Client: The target is a bacterial GIY-YIG domain-containing protein.

Target sequence: MYYVYILKSKKDNKLYTGSTNDLRRRFKEHNTGKVTSTKYRVPFELIYYEAYKAEKDARDREHNLKLRANALSQLKRRIKISLNN

Starting minibinder: HVTFEIDGEEYTMEEAFEIAAENGTEFTVRSPYQEVVVGYVPAELPSPESLEELREILAELAEEVENQ

The two are predicted to dock like this:
């Protein structure tokens, strides 16, 4: 099985999206500071996952979720600027 | 046509989400073309903001499963 997962950082309350063929190992790697992209955001809570039989489907889903997250982040930045005044 | 199933029983998307969030159970999102197992595993309920984001992510999954 191939997993697409969402972590929530307890430090910044923001989400992180990834994929793996070993969800338990990867979650532990994040929380032990072994993943460069997330090491300054530990600790993490695993809050959501999707399990796929095909690796390609999981990678495609991960890609789409990261695109969604980037688009939402850009929208929040524009809204935050407006609301701060 | 998309269904949300726990132990062979069909639920609405909102019901399946709430059951999984409360109990830490998996559910299956199914169409004639695809099935995806979804799990929701909080130590406690996520913040209202996080829950809304997860609900939107699940709705997007349901559309993808329906269209492919």

Consultant: All structures and shifts in binding discussed here are computed, and none is confirmed by measurement.

Client: The first candidate changes valine 41 to leucine. In a binder loop, Val41 touches target Tyr49 and forms a backbone hydrogen bond with target Ile47. Does it bind less or more avidly?

Consultant: Equally avidly, by prediction. Leu41 touches target Leu46 and Tyr49 but loses the backbone bond, perhaps an even trade. The starting design remains the template, meaning the best so far.

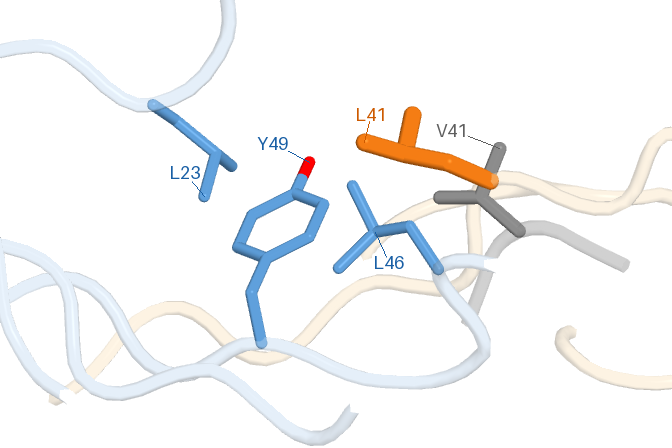
Valine 41 to leucine, with the old side chain gray, the new one orange, and target Leu23, Leu46 and Tyr49 blue. Only one of the repeated predictions is pictured each time, with dashes for its possible hydrogen bonds; the description keeps to bonds found in a majority of the models.

Client: Next, valine 41 to leucine joins two strand changes, valine 37 to isoleucine and tyrosine 40 to methionine. Val37 pairs backbones with target Ala51, while Tyr40 grazes target Ile47 and Tyr49. Is binding worse or better?

Consultant: Better, as modelled, and this becomes the template. Ile37 keeps the pairing, Leu41 sits as before, Met40 meets target Tyr48, and binder Glu53 gains a salt bridge to target Arg68. Flexible methionine may fit more snugly, but no single change can take the credit.

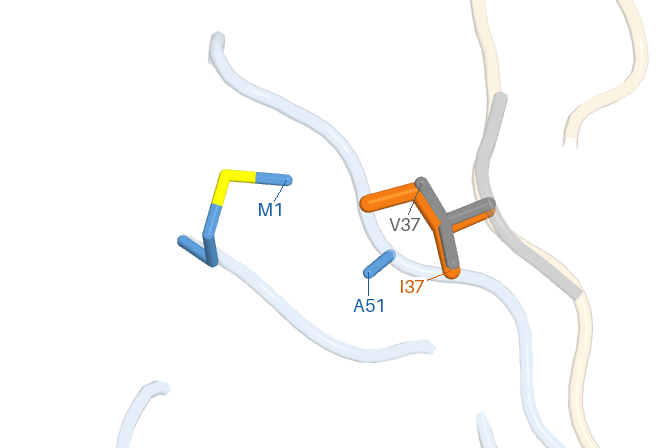
Valine 37 to isoleucine, with target Met1 and Ala51.

Client: Assume leucine 54 to tryptophan, where the binder's second helix rests on target Ile47 and Tyr48. Is binding predicted to drop?

Consultant: Yes, it is. Trp54 adds contact with target Ile6, but binder Glu53 loses target Leu15 and Arg68, and binder Ile57 also leaves that arginine. The bulky ring probably displaces the helix.

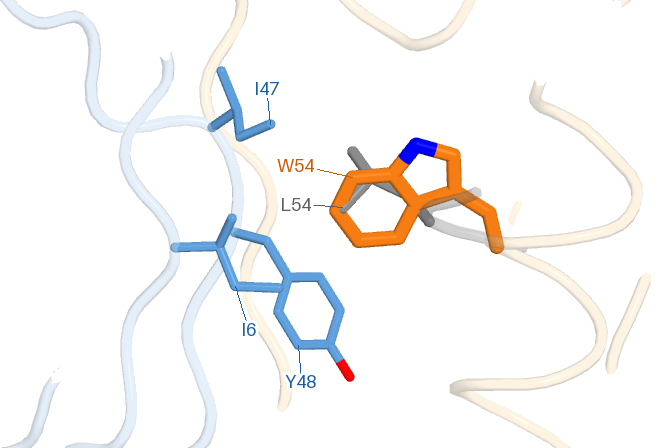
Leucine 54 to tryptophan, with target Ile6, Ile47 and Tyr48.

Client: Along that helix, Leu61 lies against target Glu50 and Arg61. What happens with leucine 61 to glutamate?

Consultant: Predicted binding deteriorates sharply, and no reliable bound arrangement emerges. A negative charge beside target Glu50 is plausibly repelled, despite the nearby arginine.

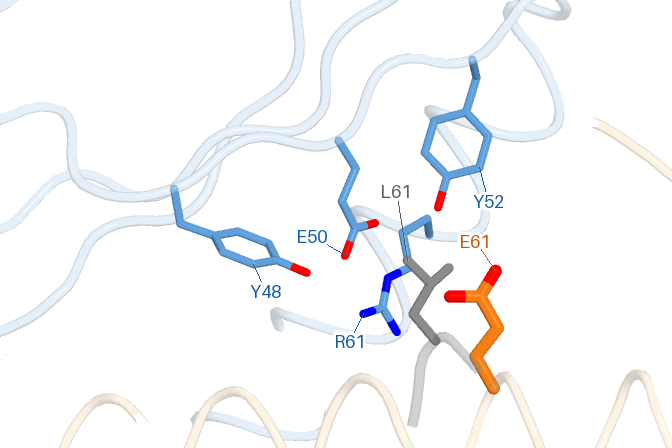
Leucine 61 to glutamate, overlaid on the template's pose, with target Tyr48, Glu50, Tyr52 and Arg61.

Client: Val65, on the same helix, has no lasting target contact. Does valine 65 to leucine make binding less or more avid?

Consultant: More avid, the predictions say, so Leu65 enters the template. It makes no lasting contact either, leaving the gain unexplained by the interface. Leucine's greater preference for helices might contribute.

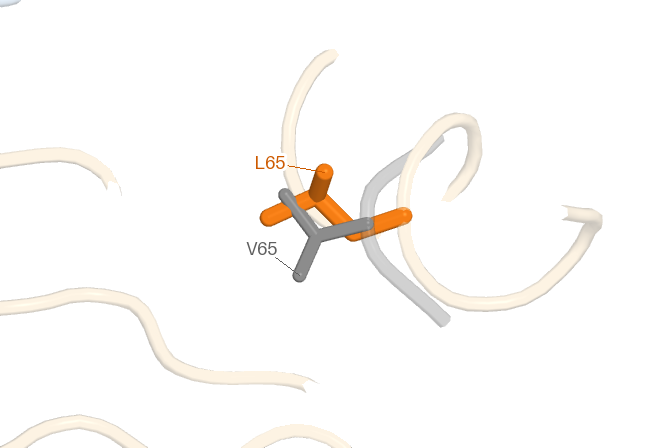
Valine 65 to leucine, with no target residue near enough to draw.

Client: Now take proline 46 to glutamate, leucine 54 to tryptophan and glutamate 64 to lysine. Loop residue Pro46 touches target Ile47, Leu54 touches target Ile47 and Tyr48, and Glu64 forms a salt bridge with target Arg61. Worse or better?

Consultant: Far worse in the predictions, with no dependable complex. Trp54 is already unfavorable alone. A charge beside hydrophobic target Ile47 and a lysine facing target Arg61 could add to that, though their shares are unknown.

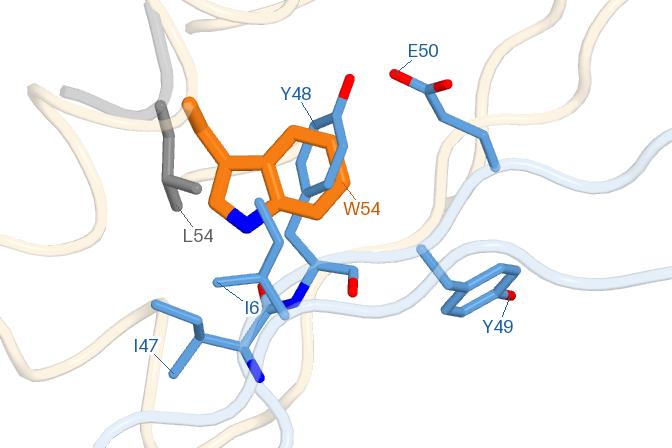
Leucine 54 to tryptophan, overlaid on the template's pose, with target Ile6, Ile47 and Tyr48.

Client: Assume methionine 40 to phenylalanine, alanine 43 to serine and glutamate 53 to leucine. Met40 touches target Tyr48, loop residue Ala43 has no regular partner, and helical Glu53 engages target Leu15 and Arg68. Is binding predicted to drop?

Consultant: Yes, steeply, and the binder cannot be placed with confidence. Losing the salt bridge or crowding the strand might matter, but these effects cannot be separated.

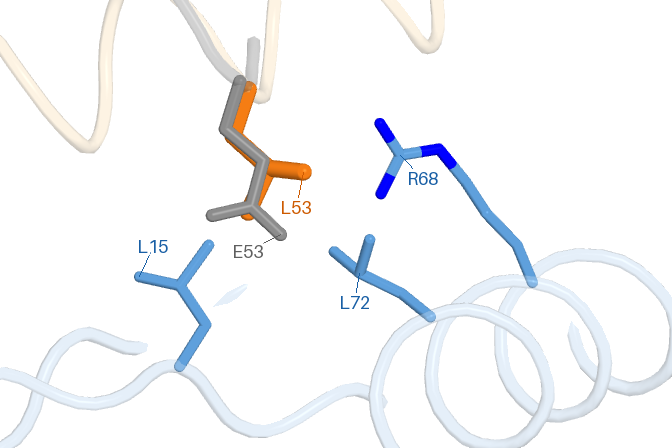
Glutamate 53 to leucine, overlaid on the template's pose, with target Leu15, Arg68 and Leu72.

Client: In the binder strand, Gly39 pairs backbones with target Tyr49. What happens with glycine 39 to tyrosine?

Consultant: Binding is expected to deteriorate. Tyr39 keeps the pairing and leans on target Tyr49, and binder Leu41 gains packing on target Ile47, but binder Glu26 stops packing against that tyrosine. The new ring may gain too little to repay the rearrangement.

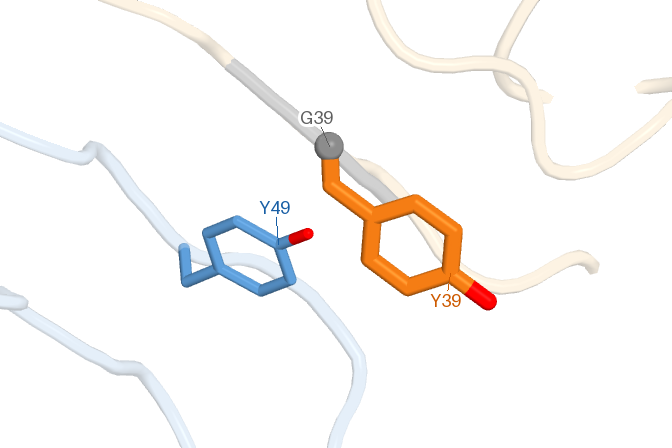
Glycine 39 to tyrosine, with target Tyr49.

Client: The template's helical Glu49 has no persistent target partner. Does the glutamate 49 to aspartate candidate bind less or more avidly?

Consultant: Equally avidly, as computed. Asp49 finds no partner either, so shortening this acid probably matters little. The template stays.

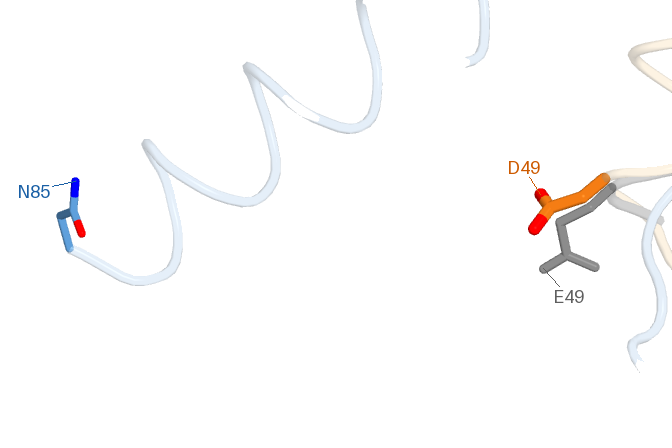
Glutamate 49 to aspartate, with target Asn85.

Client: On that helix, Glu60 forms a salt bridge with target Arg68. Is binding worse or better with glutamate 60 to aspartate?

Consultant: Neither; predicted binding is about unchanged. Asp60 bridges to target Arg61 instead, while binder Glu53 and Ile57 lose target Arg68. One arginine may substitute for the other. Glu60 is kept.

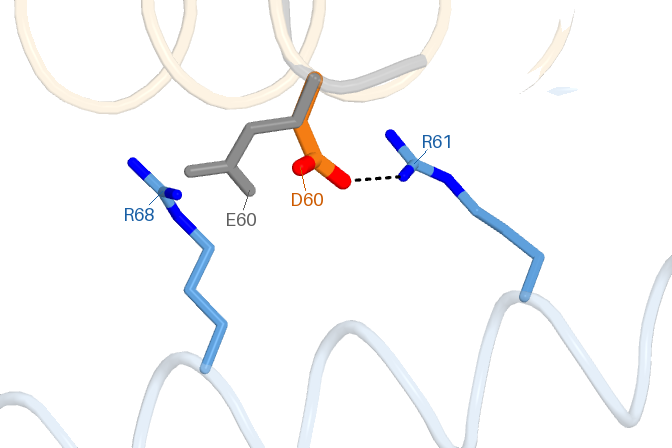
Glutamate 60 to aspartate, with target Arg61 and Arg68.

Client: Assume glycine 39 to tryptophan, again at the backbone pairing with target Tyr49. Is binding predicted to drop?

Consultant: No, it's predicted to rise, giving a new template. Trp39 retains the pairing and spreads across target Leu46, Ile47, Tyr48 and Tyr49, while binder Leu41 shifts from target Leu46 to Glu45 and Ile47. Binder Glu26 loses its packing here too, so broader coverage probably distinguishes tryptophan from tyrosine. Binder Glu44 also no longer sits near target Glu45, which may ease repulsion.

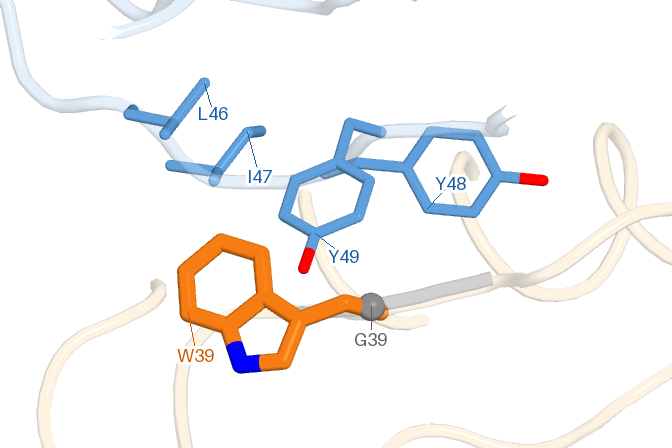
Glycine 39 to tryptophan, with target Leu46, Ile47, Tyr48 and Tyr49.

Client: In this template, Pro46 has no stable target contact. What happens with proline 46 to leucine?

Consultant: Modelled binding improves, and the change is carried forward. Binder Leu46 reaches target Ile47, plausibly burying more hydrophobic surface. Binder Glu64 also gains contact with target Asn64, although binder Met40 leaves target Tyr48.

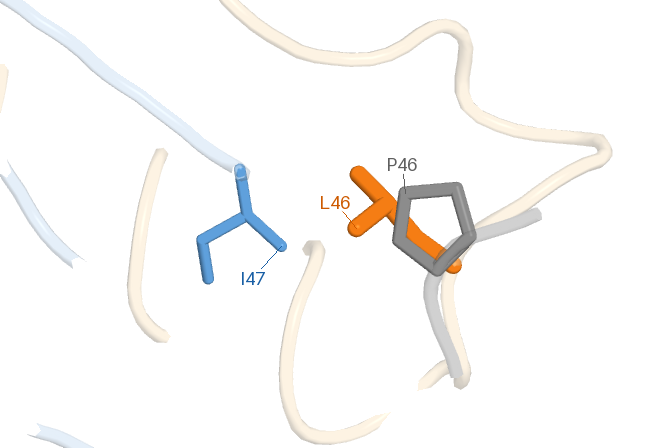
Proline 46 to leucine, with target Ile47.

Client: Consider isoleucine 37 to valine, leucine 45 to asparagine and glutamate 53 to aspartate. Ile37 pairs with target Ala51, loop residue Leu45 brushes target Glu45, and Glu53 engages target Leu15 and Arg68. Is binding less or more avid?

Consultant: About equal, by prediction, so the template stands. Val37 and Asn45 behave like their predecessors, while Asp53 only skims its partners. That salt bridge seems dispensable in this combination.

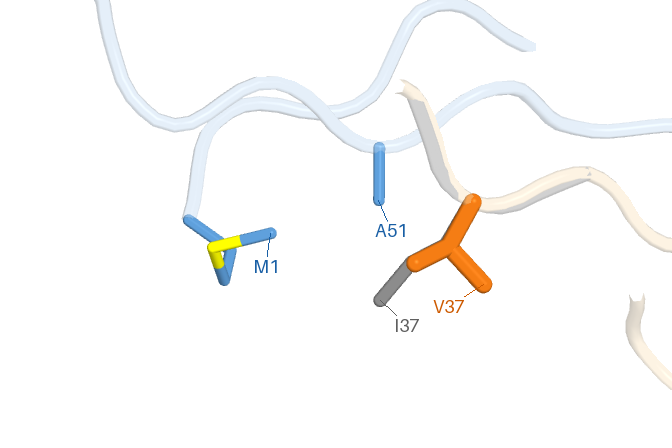
Isoleucine 37 to valine, with target Met1 and Ala51.

Client: Now glutamate 26 to arginine, leucine 41 to methionine and leucine 61 to glycine. Loop residue Glu26 hydrogen-bonds to target Tyr49, Leu41 holds target Glu45 and Ile47, and Leu61 touches target Glu50 and Arg61. Worse or better?

Consultant: Neither, as computed, and none is adopted. Met41 preserves the leucine's contacts, including its backbone bond, while Arg26 and Gly61 scarcely reach the target. This suggests that glutamate at 61 suffers more from its charge than from the missing leucine, although the accompanying changes could be compensating here.

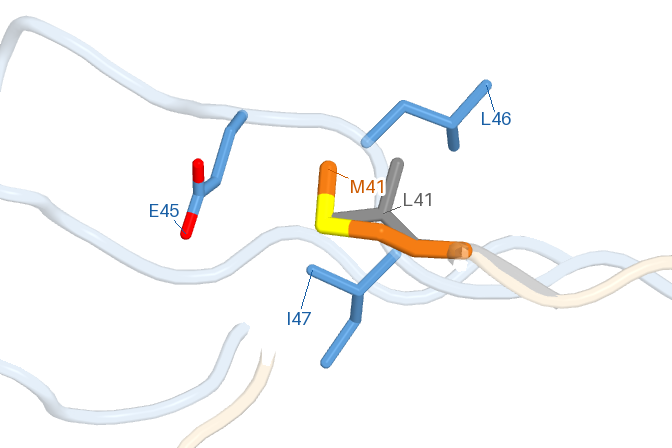
Leucine 41 to methionine, with target Glu45, Leu46 and Ile47.

Client: Assume glutamate 64 to leucine. Binder Glu64 has a salt bridge with target Arg61 and a hydrogen bond to target Asn64. Is binding predicted to drop?

Consultant: No, it's predicted to stay level, so the template holds. Leu64 loses both partners, and binder Leu61 slips off target Arg61. Those polar bonds may be worth little more than bonds to water.

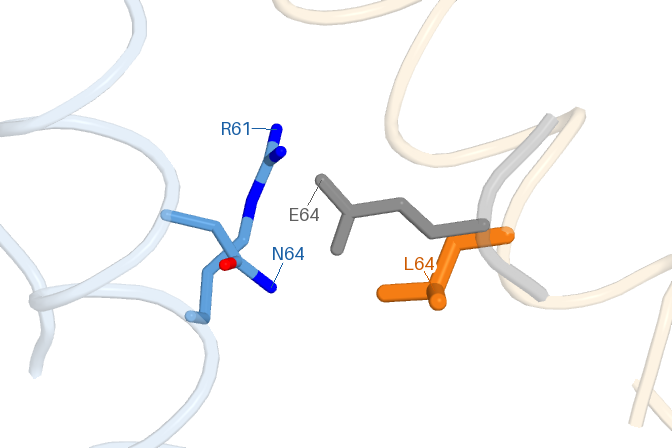
Glutamate 64 to leucine, with target Arg61 and Asn64.

Client: What happens with isoleucine 37 to valine alone, at the backbone pairing with target Ala51?

Consultant: Binding is expected to stay level, and Ile37 remains. The pairing persists, and binder Glu35 gains a salt bridge to target Lys53 without evident benefit. Both side chains suit strands, so either probably serves.

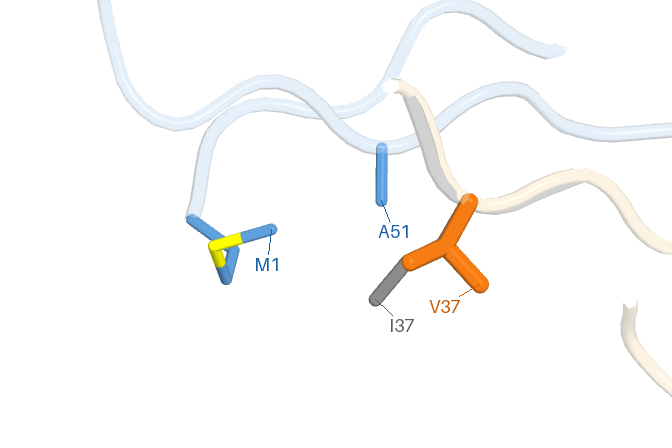
Isoleucine 37 to valine, beside target Met1 and Ala51.

Client: Which design is best overall?

Consultant: The template carrying Ile37, Trp39, Met40, Leu41, Leu46 and Leu65, which is predicted to bind far better than the start.

Its sequence: HVTFEIDGEEYTMEEAFEIAAENGTEFTVRSPYQEVIVWMLPAELLSPESLEELREILAELAEELENQ

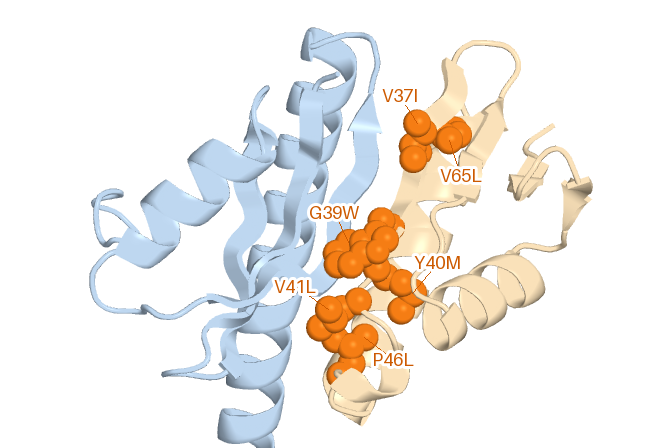
The whole complex, with the target pale blue, the binder pale orange and side chains differing from the start as orange spheres.

Client: What does this target want from a binder?

Consultant: The predictions favor backbone pairing from binder positions 37, 39 and 41 to target Ala51, Tyr49 and Ile47, surrounded by hydrophobic side chains. That means valine or isoleucine at 37, tryptophan at 39, and leucine at 41 and 46. Methionine at 40 belongs to a favorable combination, but is never tested alone.

On the binder helix, Leu54 and Ile57 cover the patch around target Tyr48, and leucine is favored at 65 without steady contact. Acids face target Arg61 and Arg68, though individual salt bridges appear expendable. The predictions argue against tyrosine at 39, tryptophan at 54 and especially glutamate at 61. They also counsel caution with Glu46, Lys64, Phe40, Ser43 and Leu53 in the binder, which appear only in strongly unfavorable combinations.